Q: How does a binder grip a site where aromatic strand residues and an N-terminal methionine lie among charged side chains, so that it must cover greasy surface while satisfying polar neighbours? The target is the cyanophage baseplate Pam3 plug gp18 domain-containing protein from Xylella fastidiosa.

Target sequence: MRQIPVDSSPYQTQSFQMAGDALRLILRWNPVPCCWSMDLYTATLDQPVAQGVPLVVGVPLLWRRPVDYFFWLTDESGLEMDPMRQQDLGERCLLFVGLKRDVRP

Starting nanobody sequence: EVQLVESGGGLVQAGGSLRLSCAASGFTFSDNFMGWYRQAPGKQRVVVASISRYGSTDYANSVKGRFTISRDNAKNTVYLQMNSLKPEDTAVYYCARYHLEGGRMRLSWGQGTQVTVSS

Predicted structure:
């Protein structure tokens, strides 16, 4: 399980390797619906893997996509509240990426 | 009840070594993905190292080559061997358990152990 260094900047990008893939992650604050979303691309060919995925707490994101990894958002308060304010990402809500095989029941 | 009890923290001079231990109870330890977090004063909690139930490891770049995570399933214990310690490693270190339960990812951790690295 790897932590992605995020903060509350309303637009931010990260590049990393996961499961043999070079990935580019984009995080956006959406002020009208008051939610965070992510887009994921291959970094070498800029091909979309997923677009407009809402950041929700606790649910393994991309779990049903045909990739070997998933994303996971925590709520460090323990209340399992989604990040409904821009400042919620980076302190209260932390983002992780991991391999599906490592957490499969 | 799930318990994670960290030990082995303390004061050490830069360049020194410490070995942290985490005793786990209340779950099937051998089936669980484990890790170590740390939180320095005024900073967010970050993952330092993780180990899968199969023994696969991952490390934060800031500790790669200096820290080694390991597990002993017979003793229900996860370890963090910390070598070549630096003042920036000063933090409270937490043992963590990750698991999927009812379609949700869950995180449990203990009370932490203080590591202080003096220059």
């Amino acid at each position: 399980m790897r932590q992605i260094p995020v903060d509350s900047s309303p637009y931010q990008t990260q590049s990393f390797q996961m499961a043999g893939d070079a990935l580019r992650l984009i995080l956006r604050w959406n002020p009208v619906p008051c939610c965070w979303s992510m887009d994921l691309y291959t970094a070498t060919l800029d091909q979309p893997v997923a677009q407009g995925v809402p950041l929700v707490v606790g649910v393994p994101l991309l779990w049903r996509r045909p990739v070997d990894y998933f994303f996971w958002l925590t709520d460090e308060s323990g209340l399992e509240m989604d990040p409904m304010r821009q400042q919620d990402l980076g302190e209260r809500c932390l983002l992780f990426v991991g391999l599906k095989r490592d957490v499969r029941p | 009840e799930v318990q994670l009890v960290e030990s082995g923290g303390g004061l050490v001079q830069a360049g020194g070594s410490l070995r942290l231990s985490c005793a786990a109870s209340g779950f099937t330890f051998s089936d669980n993905f484990m890790g170590w977090y740390r939180q320095a004063p005024g900073k967010q909690r970050v993952v330092v190292a993780s180990i899968s139930r199969y023994g696969s490891t991952d490390y934060a770049n800031s500790v790669k080559g200096r820290f080694t995570i390991s597990r002993d399933n017979a003793k229900n214990t996860v370890y963090l061997q910390m070598n070549s310690l630096k003042p920036e490693d000063t933090a409270v270190y937490y043992c963590a358990r990750y698991h999927l339960e009812g379609g949700r990812m869950r995180l449990s951790w203990g009370q932490g152990t203080q590591v202080t690295v003096s220059s």

A: The nanobody meets this site with its three CDR loops and part of its framework. All structures and outcomes here are computed rather than measured, with each effect coming from a comparison of predicted interfaces. Numbering is sequential along each chain and follows no antibody scheme.

Q: What does Y to W at position 54, in CDR2, do in the first round?

A: It ranks about the same, so the starting design stays. Y54 only grazes target R101, whereas tryptophan rests against it. Meanwhile, binder R104 loses its packing with target G58.

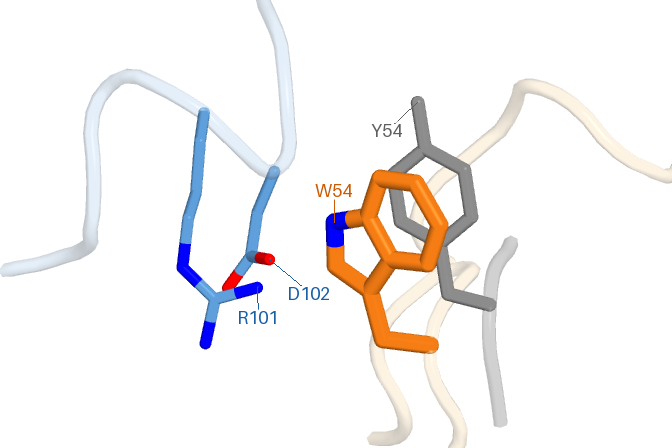
Y to W at position 54 near target R101 and D102, with the old side chain gray, the new one orange and target residues blue. Throughout, dashed lines are the polar contacts of just the one model drawn; the discussion ignores those that don't recur across predictions.

Q: And D to E at position 58, with R to K at position 106?

A: The pair is predicted to be harmless, but is not kept. In CDR2, the longer E58 gives up the salt bridge to target R2. In CDR3, K106 preserves the one to target E80.

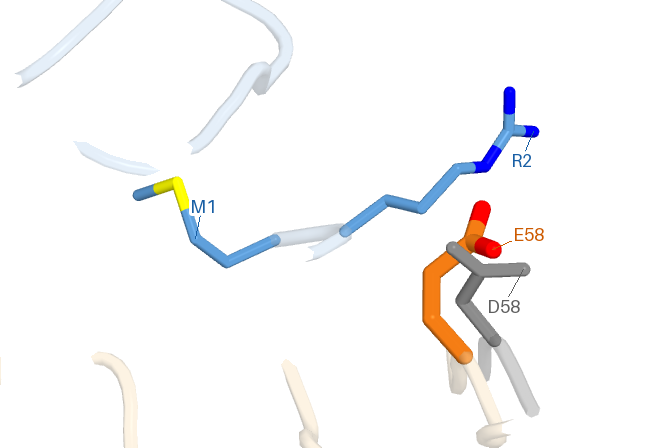
D to E at position 58, beside target M1 and R2.

Q: What about L to H at position 107, in CDR3?

A: This is a better predicted binder and becomes the best design so far. Leucine touches target W72, while histidine also reaches T74, though binder Y98 loses contact with target M1. A polar ring may suit this partly aromatic, partly polar strand.

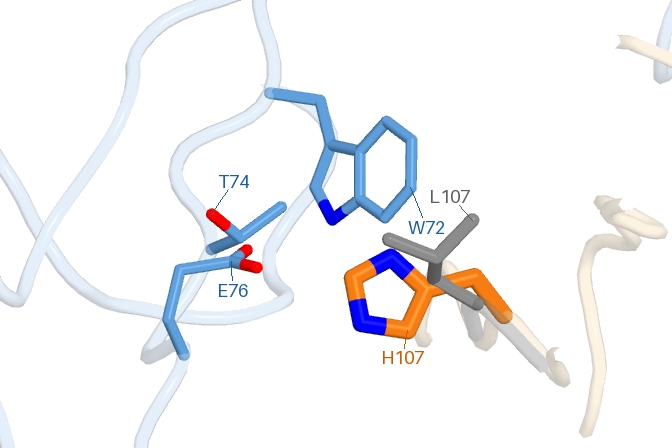
L to H at position 107, with target W72, T74 and E76.

Q: How do S to I at position 56 and M to F at position 105 fare?

A: They rank lower and are dropped. Position 56 in CDR2 hardly meets the target either way. In CDR3, F105 keeps methionine's backbone hydrogen bond to target G58 and its contacts with target F70, W72 and V103, and adds M1. The rigid ring may fit less comfortably, but neither substitution is isolated.

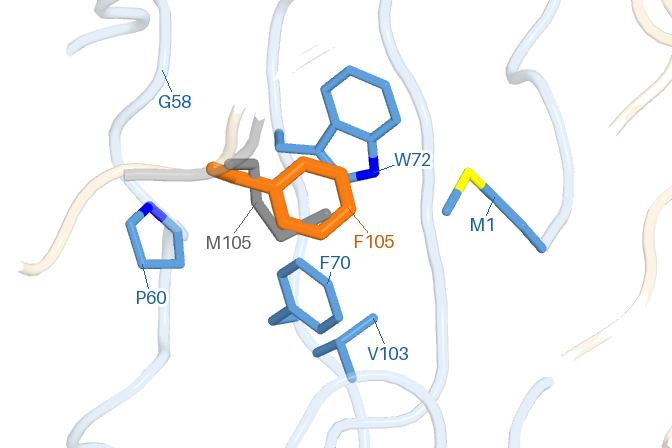
M to F at position 105, among target M1, G58, F70, W72 and V103.

Q: What follows from H to Y at position 107?

A: Predicted binding is essentially unchanged, and H107 stays. Tyrosine covers the same target residues, W72 and T74, and its added hydrogen bond to target E76 brings no evident advantage.

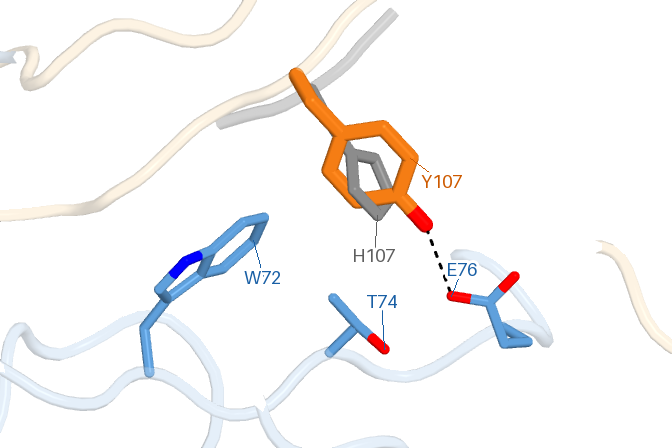
H to Y at position 107, with target W72, T74 and E76.

Q: Suppose Y to K at position 54 accompanies M to F at position 105?

A: That is predicted to weaken binding, so neither is kept. K54 loses tyrosine's faint contact with target R101 and D102. F105 again adds target M1, plus a backbone hydrogen bond to target W72. Phenylalanine is common to two poorer designs, which makes it the likelier cause without proving it.

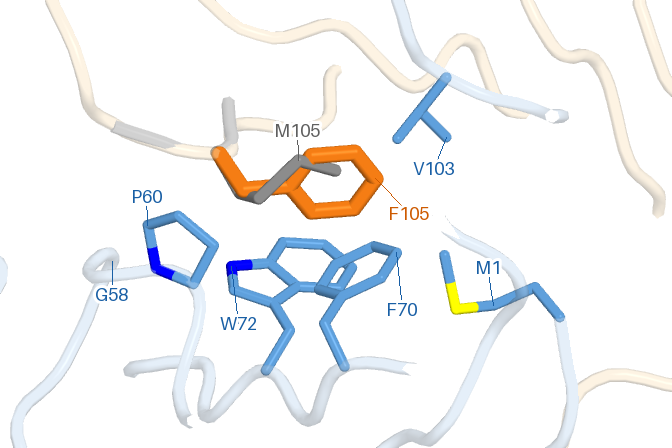
M to F at position 105, near target M1, G58, F70, W72 and V103.

Q: And S to L at position 50, in CDR2?

A: It is predicted to be harmful, and serine stays. S50 hydrogen bonds to the backbone of target M1, whereas leucine can only lean on that residue. Binder S52 also loses contact with target D102. The small hydroxyl seems more useful here than nonpolar bulk.

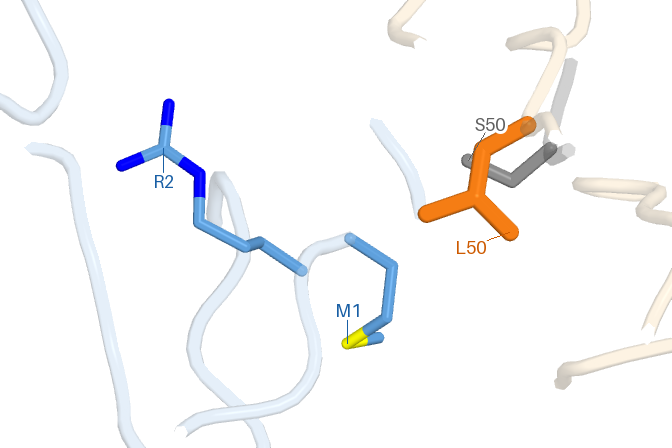
S to L at position 50, beside target M1 and R2.

Q: What of F to M at position 33, in CDR1, with H to V at position 107?

A: The ranking holds about level, and the pair is set aside. M33 touches target M1 and D102 as phenylalanine does, while V107 keeps target W72 but loses T74. The substitutions could each be neutral or could offset one another.

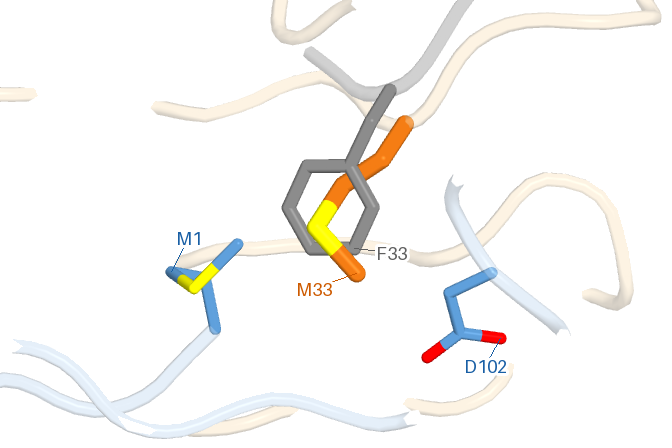
F to M at position 33, with target M1 and D102.

Q: How about R to V at position 104 and M to W at position 105?

A: The result is a far poorer predicted binder and is discarded. It cannot be placed reliably on the target, so its contacts are unknown. Binder R104 ordinarily forms a salt bridge with target E80 and a hydrogen bond to the backbone of target V57. Valine's side chain can do neither, and tryptophan may add crowding.

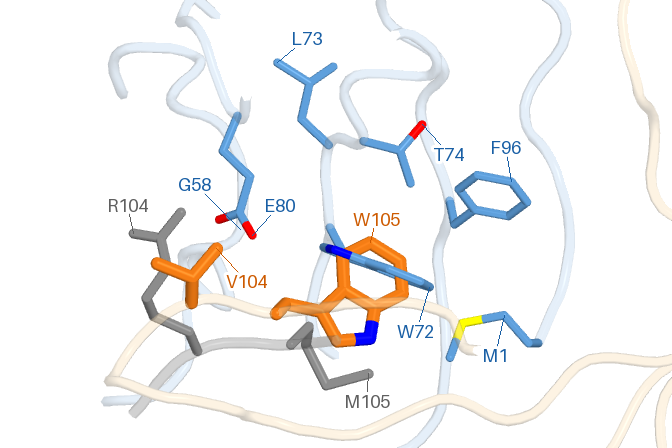
R to V at position 104 and M to W at position 105, laid onto the earlier design's pose near target G58, W72 and E80.

Q: Does S to T at position 52, in CDR2, change anything?

A: It is predicted to be harmless, with no gain, so S52 remains. Both small hydroxyl side chains sit against target D102, and there appears to be room for the extra methyl group.

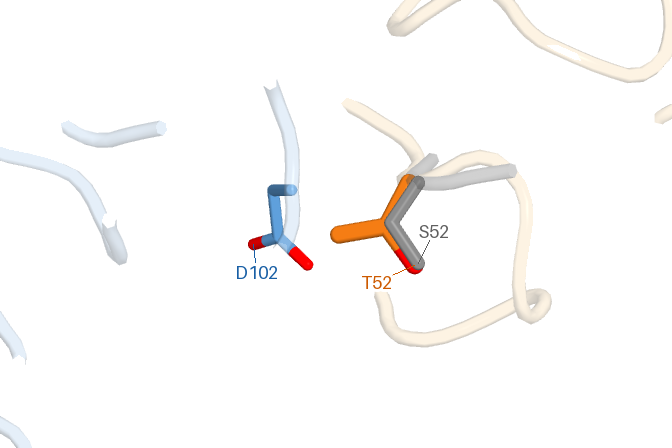
S to T at position 52, beside target D102.

Q: What happens with F to K at position 33?

A: It ranks far lower and is rejected. Phenylalanine lies against target M1 and D102, but the lysine variant has no dependable modelled arrangement. A charge may be poorly tolerated beside the methionine, even with an aspartate nearby.

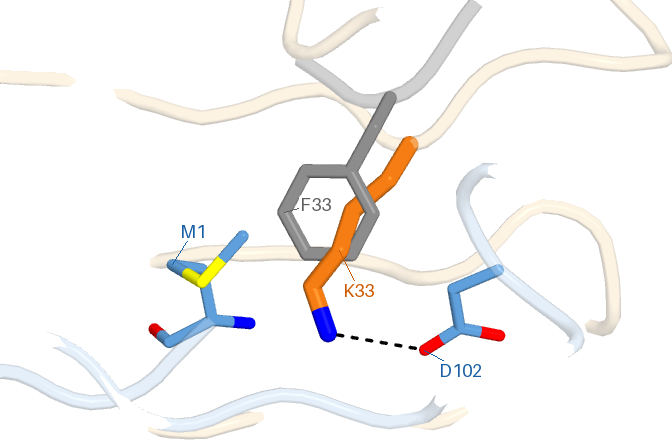
F to K at position 33, with target M1 and D102.

Q: And F to I at position 33?

A: Isoleucine is predicted to strengthen binding and joins H107 in the best design so far. It keeps the contacts with target M1 and D102. Elsewhere, binder D58 gains a hydrogen bond to the backbone of target M1, and binder Y54 and L100 settle against target R101 and V103, respectively. A smaller hydrophobic residue may let the surrounding loops seat more closely.

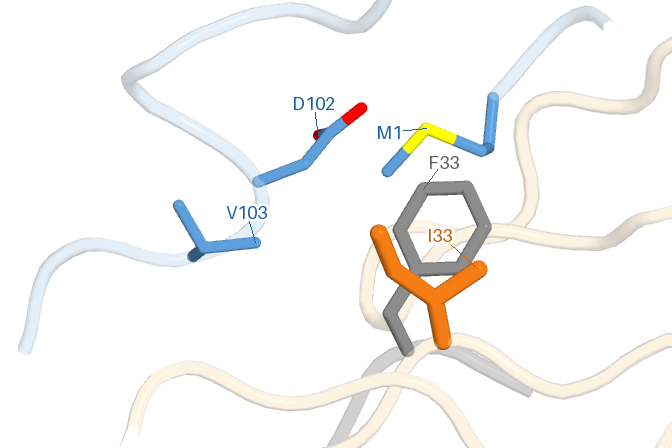
F to I at position 33, near target M1, D102 and V103.

Q: What does M to W at position 105 do by itself?

A: It is predicted to be very harmful, so methionine stays. Tryptophan still meets target G58, F70, W72 and V103, but binder D58 loses its salt bridge to target R2, and binder H107 comes away from target W72. Despite new contacts elsewhere, the bulky ring seems to disturb the wider fit.

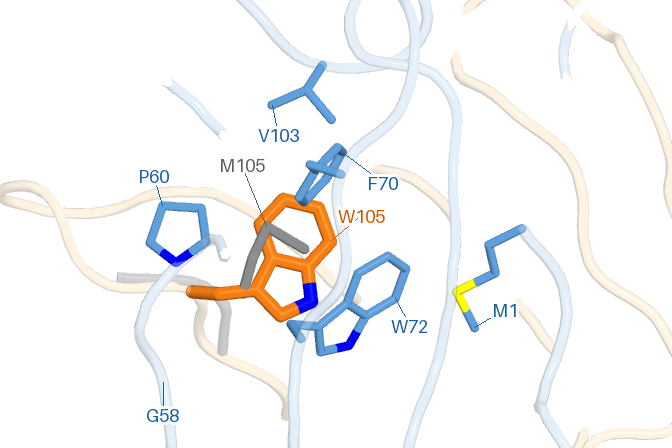
M to W at position 105, among target G58, F70, W72 and V103.

Q: How does D to L at position 58 fare?

A: It gives a far poorer predicted binder and is dropped. Leucine touches target M1 and R2, but cannot replace aspartate's hydrogen bond to the M1 backbone or its salt bridge with R2. That probably leaves polar target groups without a partner.

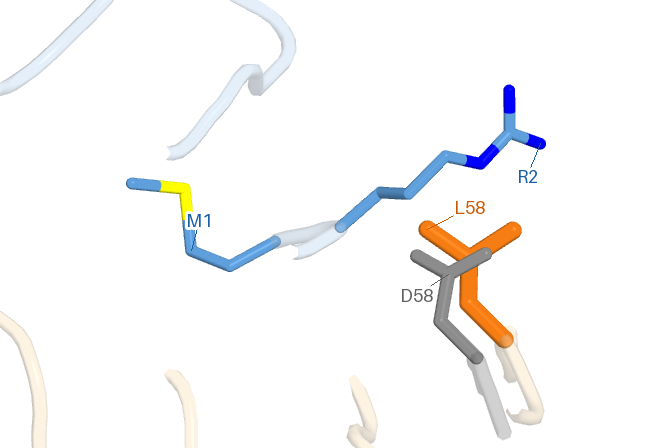
D to L at position 58, beside target M1 and R2.

Q: What about Y to E at position 54?

A: The rank hardly moves, and Y54 is retained. Glutamate loses the packing with target R101, while binder R53 gains a hydrogen bond to the backbone of target D102. With tryptophan also neutral, position 54 looks permissive.

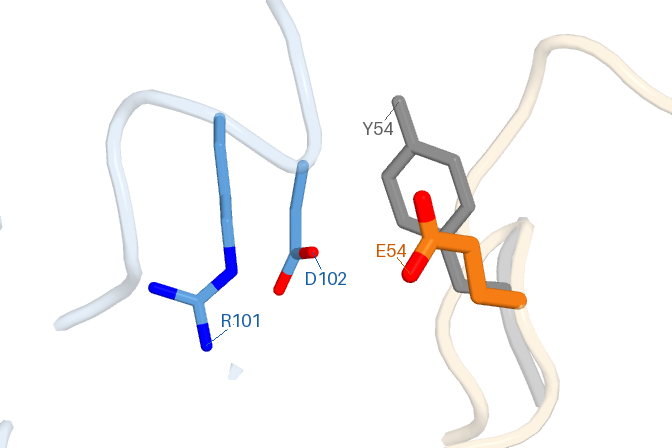
Y to E at position 54, near target R101 and D102.

Q: And D to F at position 58?

A: This is predicted to weaken binding, so D58 stays. The ring lies against target R2, but the salt bridge and the hydrogen bond to target M1 are gone. Since glutamate is tolerated in an earlier pair without that bridge, an acidic or polar character may matter more than any single contact.

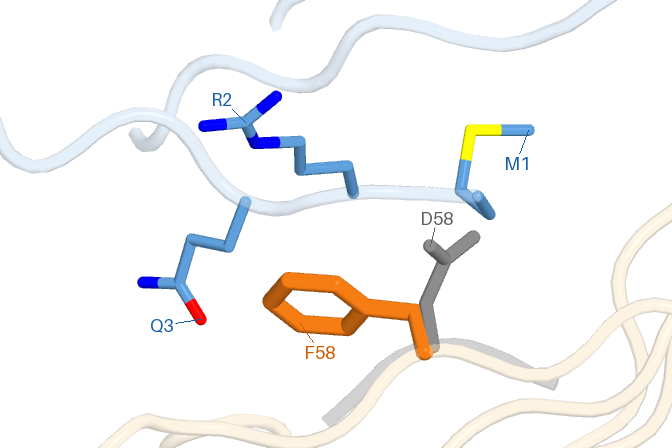
D to F at position 58, with target M1, R2 and Q3.

Q: What comes of Y to F at position 98, in CDR3?

A: It is predicted to be helpful and is carried forward. Y98 touches target W72, whereas phenylalanine reaches both W72 and M1. Binder S50 also gains packing with target M1. Removing the hydroxyl plausibly suits the ring to these nonpolar neighbours.

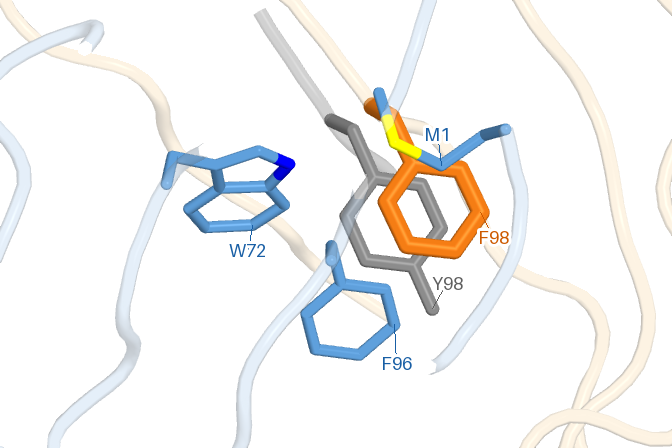
Y to F at position 98, among target M1, W72 and F96.

Q: How do I to L at position 33 and S to K at position 52 do together?

A: They rank far lower, and neither is kept. K52 gains a salt bridge to target D102, but L33 loses isoleucine's contact with that residue. Binder D58 also loses its polar links to target M1 and R2. The new charge pair may come at the cost of the surrounding fit, though either substitution could be responsible.

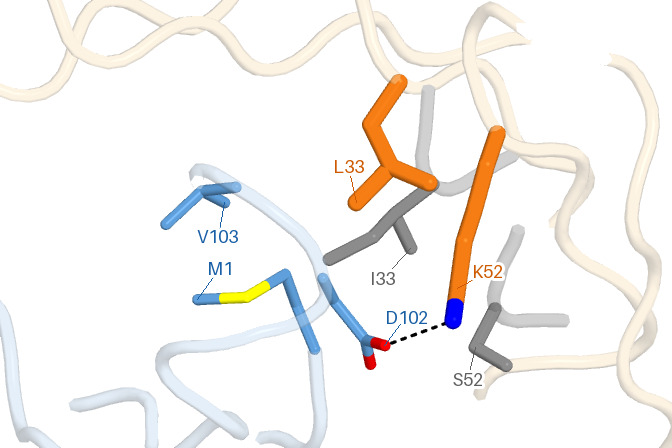
I to L at position 33 and S to K at position 52, near target M1, D102 and V103.

Q: And H to Y at position 99 with L to M at position 100, both in CDR3?

A: Together they rank higher and become the best design so far. Position 99 has no stable target contact before or after. M100 keeps leucine's contacts with target W63 and V103 and extends to P60 and P105, while binder D31 gains a salt bridge to target R104. Flexible methionine may fill this patch better, but an indirect effect of Y99 cannot be excluded.

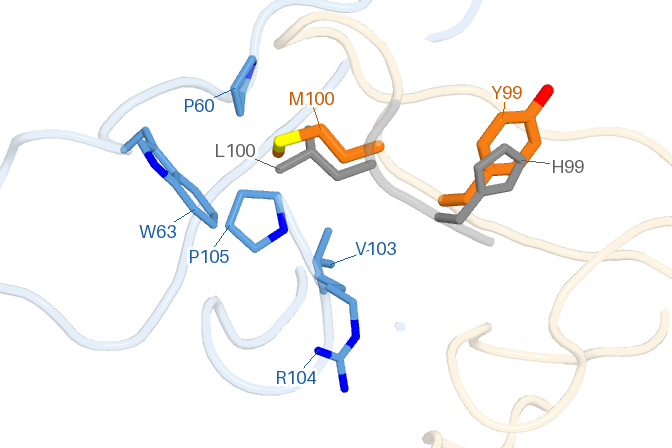
H to Y at position 99 and L to M at position 100, with target P60, W63, V103, R104 and P105.

Q: Which design is best overall?

A: It carries I33, F98, Y99, M100 and H107, and is a far better predicted binder than the start, with a confidently modelled interface.

Final sequence: EVQLVESGGGLVQAGGSLRLSCAASGFTFSDNIMGWYRQAPGKQRVVVASISRYGSTDYANSVKGRFTISRDNAKNTVYLQMNSLKPEDTAVYYCARFYMEGGRMRHSWGQGTQVTVSS

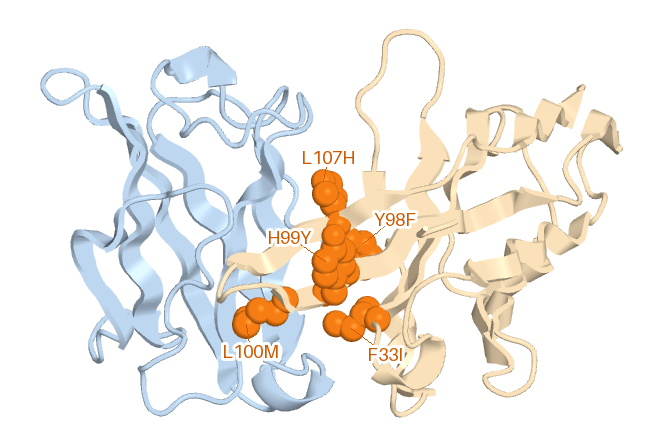
The final complex, with the target pale blue, the binder pale orange and side chains that differ from the start as orange spheres.

Q: So what does this target want from a binder?

A: The predictions favor hydrophobic side chains of the appropriate size: binder I33 against target M1, binder F98 against target M1 and W72, and binder M105 against target F70, W72 and V103. Binder M100, introduced alongside Y99, covers the patch around target W63. At position 107, histidine or tyrosine spans target W72 and T74.

Around these they favor polar partners, notably binder S50 and D58 at the target's N-terminus. The modelled interface also retains salt bridges from binder R104 and R106 to target E80 and from framework R45 to target E76, with framework Y37 and V47 on target F96, though no round isolates their worth.

The predictions argue against aromatic bulk at position 105, lysine at 33, leucine at 50, hydrophobic residues at 58, and L33 paired with K52. Added contacts alone do not ensure a higher rank, and the favored designs extend their packing while keeping the polar links to target M1 and R2.